Designing a minibinder for a DUF4303 protein

The target is a DUF4303 domain-containing protein from Flavobacteriaceae, or possibly one domain of it.

Target sequence: MTESKSKFDTEKLTEFAISKITEFAKEHPNETFYGFSIDASLLCLNSEEEFQKTLKYYREKFGGYETEEQITDLRQNTGDWEYQGFAEFDKNSGFDMEEYNEHYHEDEQFQLTSDYAKSMDLVVENLKKSGVFDLLKKTDDFYANQVEHNY

Starting binder, the first baseline: MSNKDYYVYTEGGKLLTQEEIEKIVEKVLEENDLEKYIKRVKYLGLSESAKIITIVAKKDFPKELKKEIAEKIKEELKKVGVDTDKGFFIRFYR

This is the structural model for those sequences.
């Protein structure tokens, strides 16, 4: 896929992400990961170990988090992930932050169909094909996506 | 990126730590009676072009107040010398 007219260079973004995930995997060999997400410009991962710490903390601090819906909601919210933003795309890696913020931050309806969303979907697809996630210890239901989120 | 401490240079050359930045944000939220809607405040100082405040909010956070509170947070951080005009972002998660 050649560079599109959008401000998101998927080849450079993929290259950058492979490098960062590779570094991350070397630093975390003993954790079991269940999810990877591209969240705006952020690369995000979370492990079962860190999820359980977060769940325990929120149960103690706020109460609740006992229904499957509440637990799943917490599990999938990248803002609650310990490794939210373990790396970040920038202009040098092919991500136009100003273009993202101007078009997509407030337009939840187009986050899945925009040029941004299509570019991030392609980056995720490329990462899966690259085998980079095989460097991580993973759950059987490990997923990689770009997230729709409710700002 | 485990155990990384993030910080920001102020105009006066002092470093603000992640904790100091987060306390300022939390204080603004508290002064506006919004702390009850907030699960967590995180500062991610990834680079000079990626200074990110993540505000993790409860589902019932009043969305119409996001712009106003973000502006107030920027005002308070500017007072202590943080450059909020370049590479600085406030992102809400619900």
């Amino acid at each position: 896929m050649t560079e599109s007219k959008s401000k998101f260079d998927t080849e450079k973004l993929t290259e950058f992400a492979i490098s960062k995930i590779t570094e991350f995997a070397k630093e975390h060999p003993n954790e079991t990961f269940y999810g990877f997400s591209i969240d705006a410009s952020l690369l995000c991962l979370n492990s079962e170990e860190e999820f359980q710490k977060t769940l325990k903390y929120y149960r103690e601090k706020f109460g609740g988090y006992e229904t499957e819906e509440q637990i799943t909601d917490l599990r999938q919210n990248t803002g609650d992930w310990e490794y939210q933003g373990f790396a970040e795309f920038d202009k040098n890696s092919g991500f136009d932050m100003e273009e993202y913020n101007e078009h997509y931050h407030e337009d939840e309806q187009f986050q899945l169909t925009s040029d941004y969303a299509k570019s991030m979907d392609l980056v995720v697809e490329n990462l899966k094909k690259s085998g980079v996630f095989d460097l991580l210890k993973k759950t059987d239901d490990f997923y990689a996506n770009q997230v729709e989120h409710n700002y | 990126m485990s155990n990384k401490d993030y910080y920001v240079y102020t105009e006066g050359g002092k470093l603000l730590t992640q904790e100091e930045i987060e306390k300022i944000v939390e204080k603004v939220l508290e002064e506006n009676d919004l702390e009850k809607y907030i699960k967590r405040v995180k500062y991610l100082g990834l680079s000079e072009s990626a200074k990110i405040i993540t505000i993790v909010a409860k589902k019932d956070f009043p969305k119409e107040l996001k712009k106003e509170i973000a502006e107030k947070i920027k005002e308070e951080l500017k007072k202590v010398g943080v450059d909020t005009d370049k590479g600085f972002f406030i992102r809400f998660y619900r």

All structures and binding effects described here are computed, and none has been measured.

1. Binder residues S49, in a loop, and I90, on strand 5, have no steady contact with the target. How is predicted binding affected by S49A/I90L? Result: It isn't, really, and the baseline stays. A49 only grazes target M97 and L90 finds no partner, so these mild changes seem to give the interface little.

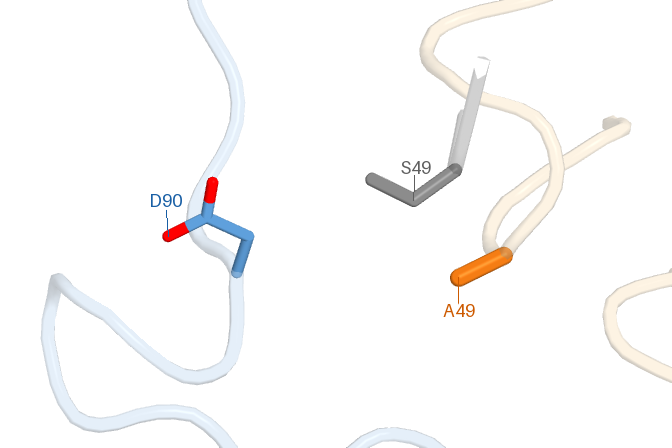
S49A near target D90, with the old side chain in gray, the new one in orange and the target in blue. Throughout, dashed lines are the polar contacts of just the one model drawn; only those that persist from model to model count as bonds in the text.

2. On binder strand 3, K39 lies against target Y58 and F62 and forms a salt bridge with D80. Binder R91 brushes target D39, A40, L42 and H105. True or false: K39V/R91W strengthens predicted binding. Result: False; it weakens, and the mutant is dropped. V39 meets target Y57, Y58 and F62, and W91 meets A40, L42 and H149. The salt bridge is gone, however, as are binder K42's hydrogen bonds to target G79 and Q84. The new packing probably cannot repay those polar losses.

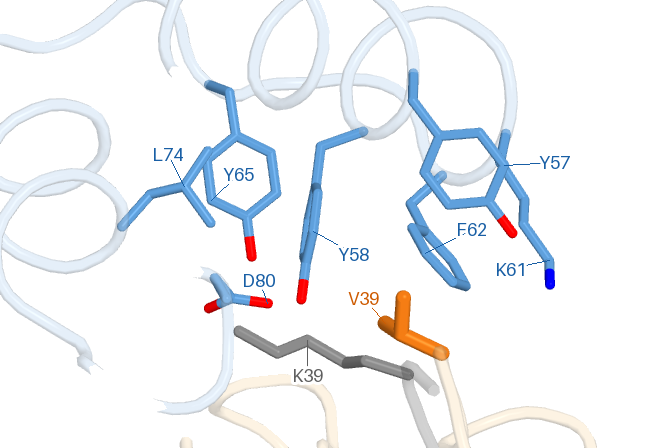
K39V among target Y57, Y58, F62 and D80.

3. Binder S2 has no regular partner. Y93, on strand 5, hydrogen-bonds to target D39 and Q84 and packs against D39, G79 and Y151. If you tried S2H/Y93I, what outcome would you anticipate? Result: A predicted decline, so the baseline stands. H2 stays free and I93 rests only on target H149. Binder R91 gains a salt bridge to target D39, while binder K39 leaves F62. Losing the tyrosine's ring and hydroxyl is the likeliest cost.

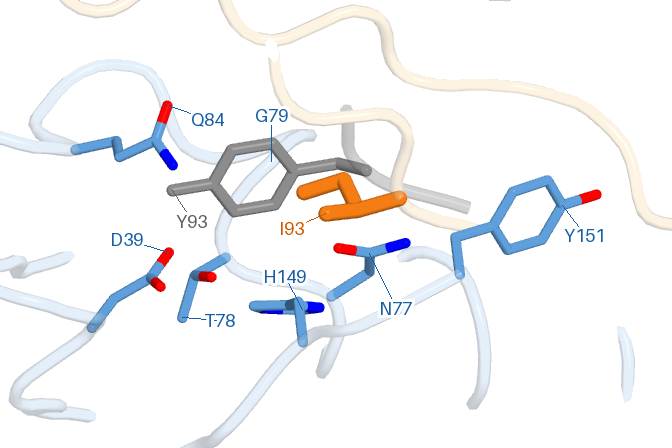
Y93I with target D39, G79, Q84, H149 and Y151.

4. Binder S49 makes no lasting contact, and R91 only skims the target around D39 and H105. What does S49T/R91T do to predicted binding? Result: Very little, and neither change is kept. T49 remains unengaged and T91 settles against target H149, suggesting that the long arginine is dispensable here.

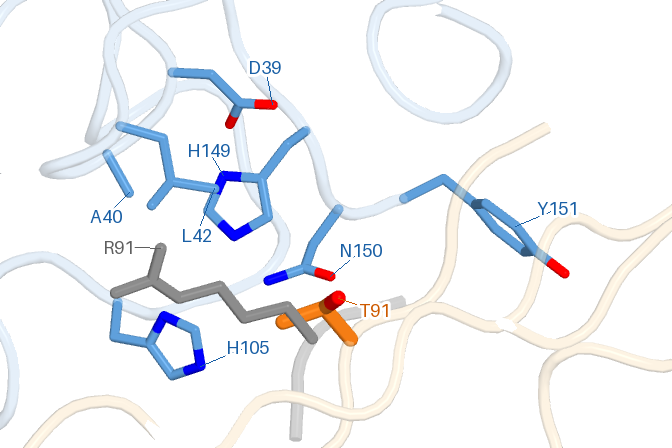
R91T near target D39, A40, L42, H105 and H149.

5. Binder K39 pairs with target D80 while touching the rings of Y58 and F62. True or false: K39R improves predicted binding. Result: False; it is essentially unchanged, and the baseline stays. R39 packs against target Y58 and L74 and bridges both D73 and D80. Binder K42 loses its bond to the target's G79 backbone, which may cancel the gain.

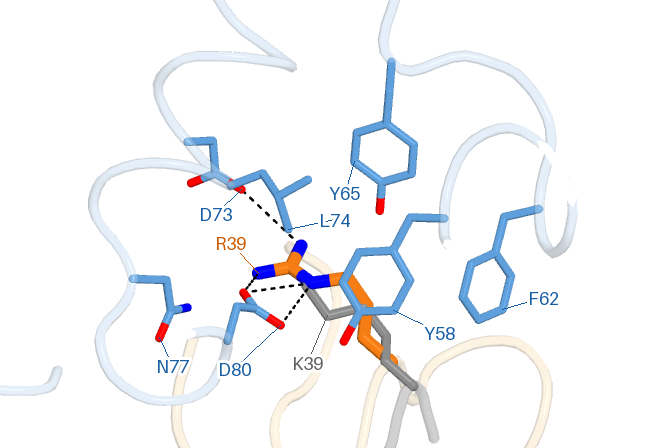
K39R with target Y58, F62, D73, L74 and D80.

6. Binder K39 still contacts target Y58, F62 and D80, and T54, on strand 4, just reaches Q84. What would you expect from K39R/T54I? Result: A predicted improvement, making this the new baseline. R39 again meets target Y58, L74, D73 and D80, and adds a hydrogen bond to Y65. I54 packs against target Q84. Since K39R alone was neutral, T54I appears to tip the balance, perhaps because its larger, nonpolar side chain fits more snugly.

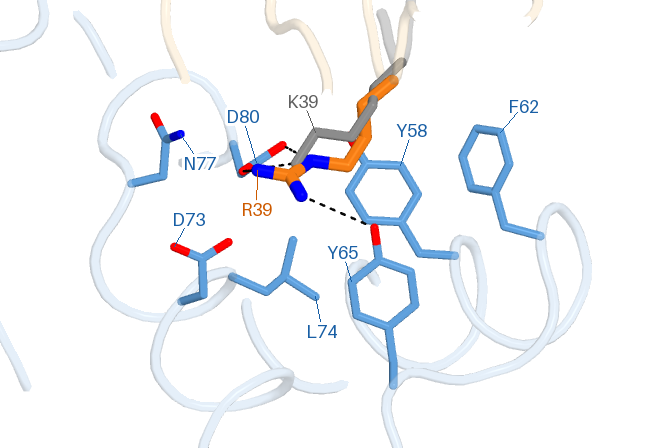
K39R with target Y58, Y65, D73, L74 and D80.

7. Binder R39 now engages target Y58, Y65, D73, L74 and D80, while its neighbor R40 lightly touches Y58, G79, D80 and E82. How is predicted binding affected by R39M/R40Q? Result: Hardly at all, so both arginines stay. M39 lies against target Y58, F62 and Y65, and Q40 hydrogen-bonds to Y58 and D80. Elsewhere, binder I52 gains target L42, binder K58 leaves F62, and binder K66 loses its bond to the Y151 backbone. Aromatic packing plus a polar neighbor can apparently replace the salt bridges.

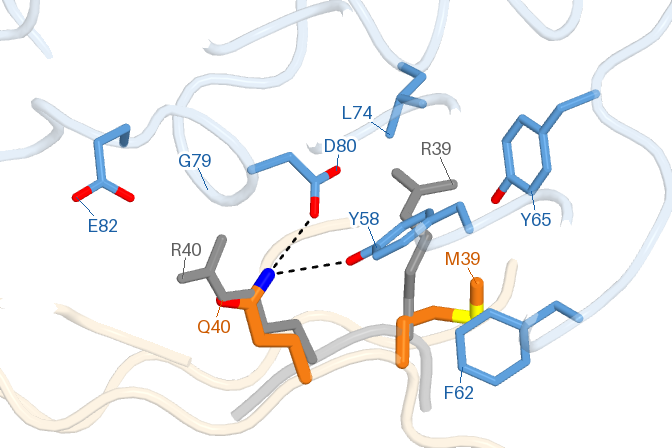
R39M/R40Q among target Y58, F62, Y65 and D80.

8. Binder R39 spans target Y58, Y65, L74 and the acidic D73 and D80, and loop residue L44 rests on Q84. True or false: R39S/L44I strengthens predicted binding. Result: False; it gets weaker, and the baseline holds. I44 still touches target Q84, but S39 retains only Y58. Serine is probably too short to supply either the polar contacts or the broad packing.

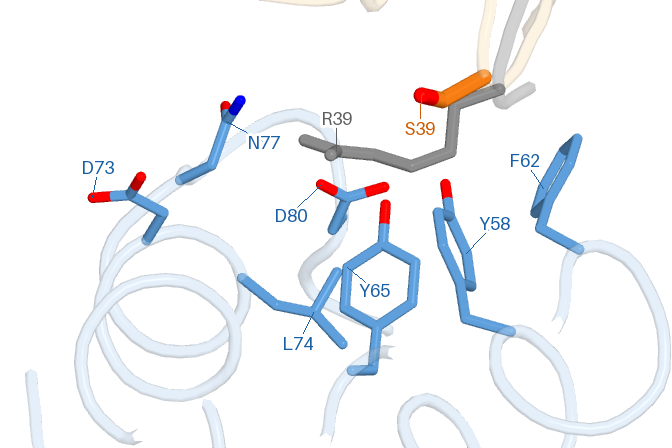
R39S with target Y58, Y65, D73, L74 and D80.

9. Neither binder Y9, on strand 1, nor L34, in a loop, touches the target consistently. If you tried Y9R/L34F, what would you anticipate? Result: A predicted improvement, and both changes are carried forward. R9 and F34 also make no steady target contact, so the interface does not explain the gain.

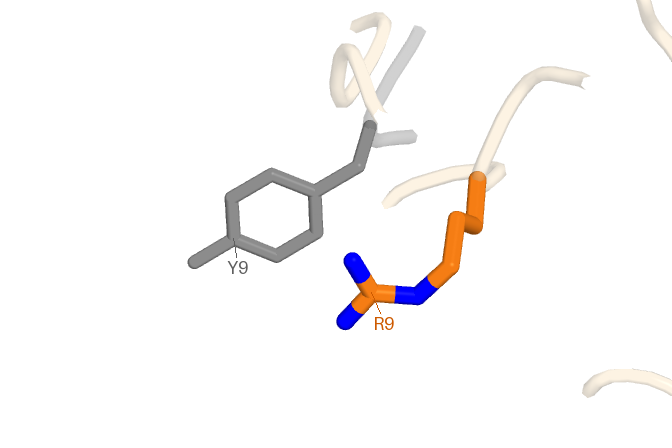
Y9R, with no target residue close enough to draw.

10. Binder K59 packs against and forms a salt bridge with target D73, and the terminal R94 leans on Y151. How does predicted binding respond to K59A/R94F? Result: It stays about level, and the mutant is set aside. A59 loses the target, F94 bonds through its backbone to target N77, and binder K66 gains a bond to the target's N150 backbone. The salt bridge may be worth little, or the new bonds may offset it.

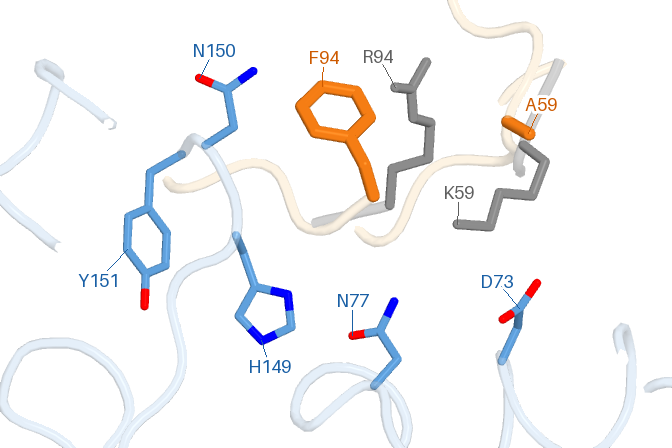
K59A/R94F near target D73, N77 and Y151.

11. In the current baseline, binder R39 contacts target Y58, F62, L74 and D80. K42, on the same strand, hydrogen-bonds to target Q84 and the backbone of G79 and W81. True or false: R39F/K42V improves predicted binding. Result: False; it falls sharply, and the mutant is discarded. No reliable pose emerges, so its contacts are unknown. Valine cannot make the lysine's side-chain hydrogen bonds, a plausible cause, though the rigid F39 may contribute.

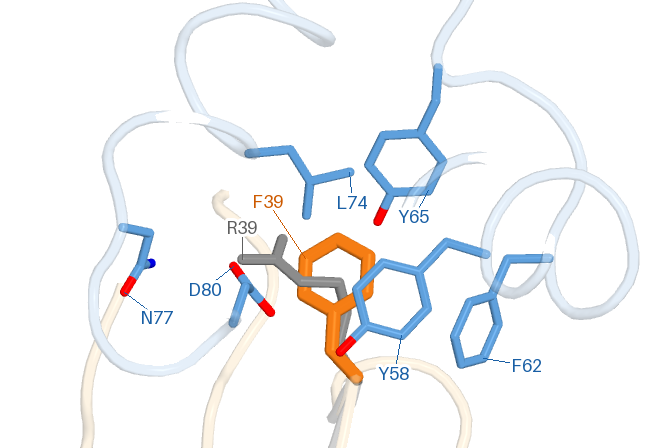
R39F overlaid on the baseline's pose, with target Y58, F62, L74 and D80.

12. Binder R39 pairs with target D80 beside Y58, F62 and L74, while I54 only grazes Q84 in this baseline. What outcome would you expect from R39E/I54F? Result: A large predicted decline, so the baseline stays. The model cannot place this binder with confidence. Glutamate might be repelled by target D80 and phenylalanine might crowd Q84, but the two effects cannot be separated.

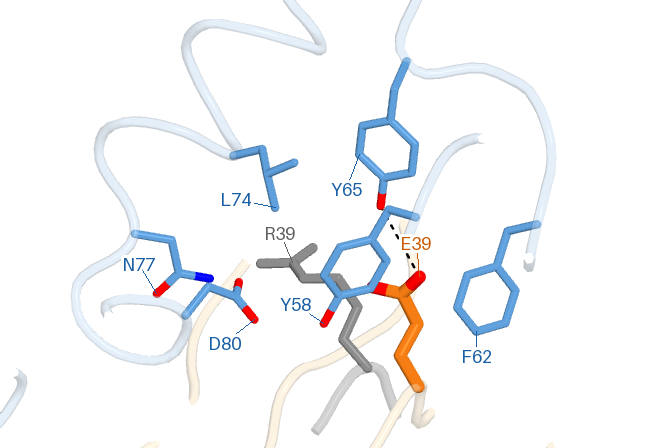
R39E with target Y58, F62, L74 and D80.

13. Binder V56, on strand 4, sits against target G79, and R94 against Y151. How is predicted binding affected by V56H/R94L? Result: Very negatively, and neither change survives. H56 bonds to the target's G79 backbone and presses on G79 and D80. L94 keeps target Y151 and adds a backbone bond to N77, while binder K58 leaves F62. Position 94 accepted phenylalanine earlier, so suspicion falls on histidine, which may be too bulky or polar for this close approach.

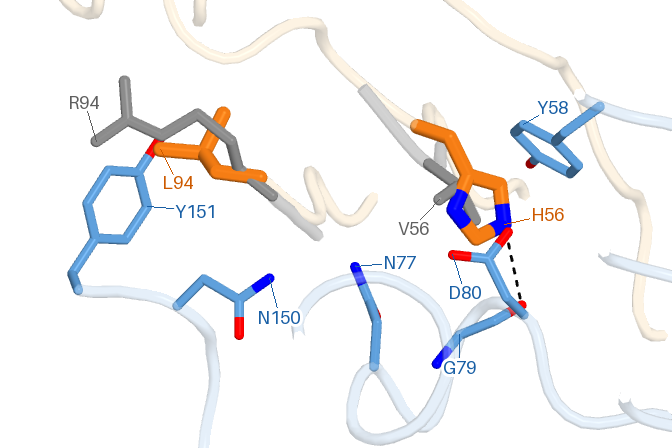
V56H/R94L with target N77, G79, D80 and Y151.

14. Binder R40 now forms a salt bridge with target E82, and K58 lies against F62. True or false: R40F/K58R strengthens predicted binding. Result: False; it weakens, and the baseline is retained. R58 keeps target F62, but F40 merely brushes Y58 and G79. Given that glutamine was tolerated alongside M39, position 40 probably needs a polar group for this acidic patch.

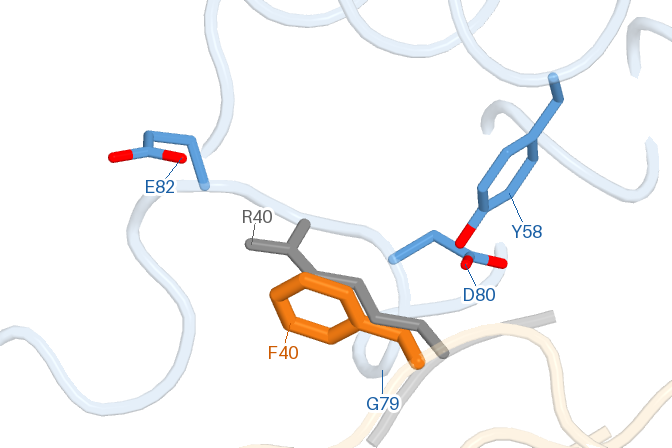
R40F near target Y58, G79, D80 and E82.

15. In a binder loop, L46 packs against target E88 and E48 has no steady partner. If you tried L46I/E48D, what would you anticipate? Result: A predicted improvement, which becomes the baseline. I46 still meets target E88 and D48 remains free. The loop's shape may benefit, but the contacts reveal no cause.

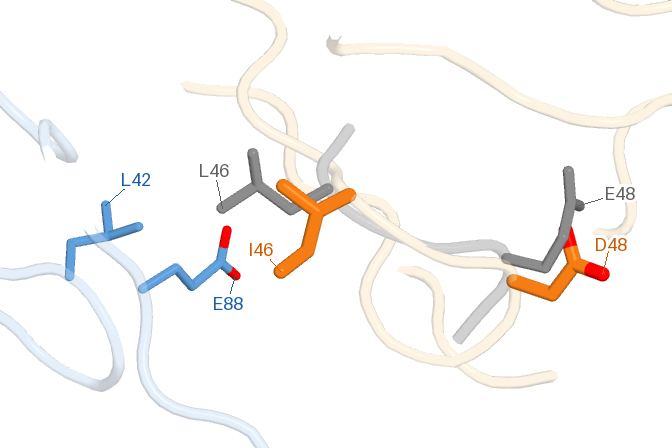
L46I/E48D near target L42 and E88.

16. Binder K63, on helix 2, touches the target's last residue, Y151. What does K63Y do to predicted binding? Result: It improves it, and the change is kept. Y63 packs against target N150 and hydrogen-bonds to its backbone. Binder K66 gains bonds to N150 too, and binder I54 packs on Q84 again, although binder K59 stops packing on D73. With a ring and a hydroxyl, tyrosine likely helps hold the target's tail in place.

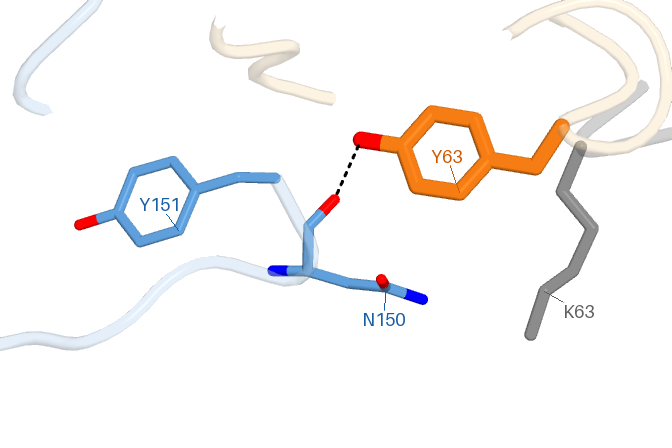
K63Y beside target N150 and Y151.

17. Binder M1 faintly touches target E27, and K42 bonds to target Q84 and the backbone of G79 and W81. True or false: M1V/K42D improves predicted binding. Result: False; it drops steeply, and the baseline stays. There is no trustworthy pose to inspect. K42D is the likelier cause, since a short, negative aspartate cannot donate hydrogen bonds to backbone carbonyls as lysine does.

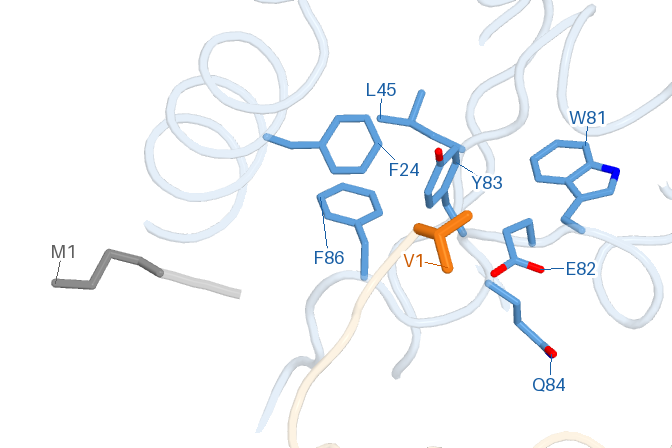
M1V overlaid on the baseline's pose, with target F24, W81, E82 and Q84 among the residues drawn.

The best design is mutant 16, which carries Y9R/L34F/K39R/L46I/E48D/T54I/K63Y. It is predicted to bind far better than the start, with a confidently modelled interface.

Final binder: MSNKDYYVRTEGGKLLTQEEIEKIVEKVLEENDFEKYIRRVKYLGISDSAKIIIIVAKKDFPYELKKEIAEKIKEELKKVGVDTDKGFFIRFYR

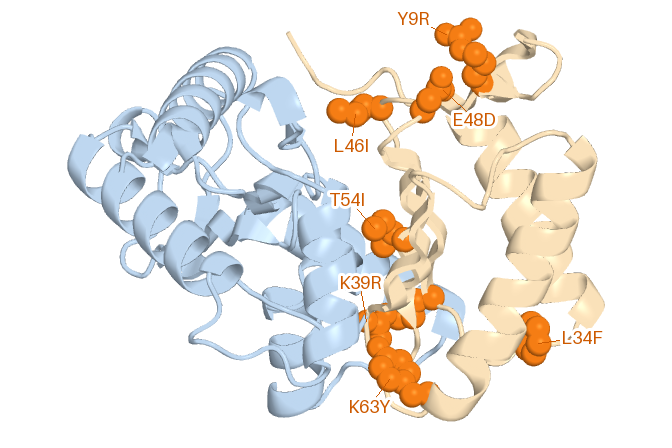
The final complex, with the target in pale blue, the binder in pale orange and the changed side chains as orange spheres.

The predictions favor a binder that grips the target's G79 to Q84 stretch and its tail. Binder K42 supplies hydrogen bonds to target G79, W81 and Q84, and Y93 links target D39, G79, Q84 and Y151. Binder position 39 suits a long, flexible side chain that can lie along target Y58 and F62, either positive to meet D80 or methionine with a polar neighbor. Position 40 is best kept polar. Compact nonpolar residues suit binder positions 54 and 56, against target Q84 and G79, and tyrosine at 63 works with K66 to hold target N150.

The predictions disfavor replacing binder K42 or Y93, placing a short, aromatic or acidic residue at 39, putting phenylalanine at 40, and adding rings at 54 or 56. Each of these was tried alongside another change, so the blame remains an inference.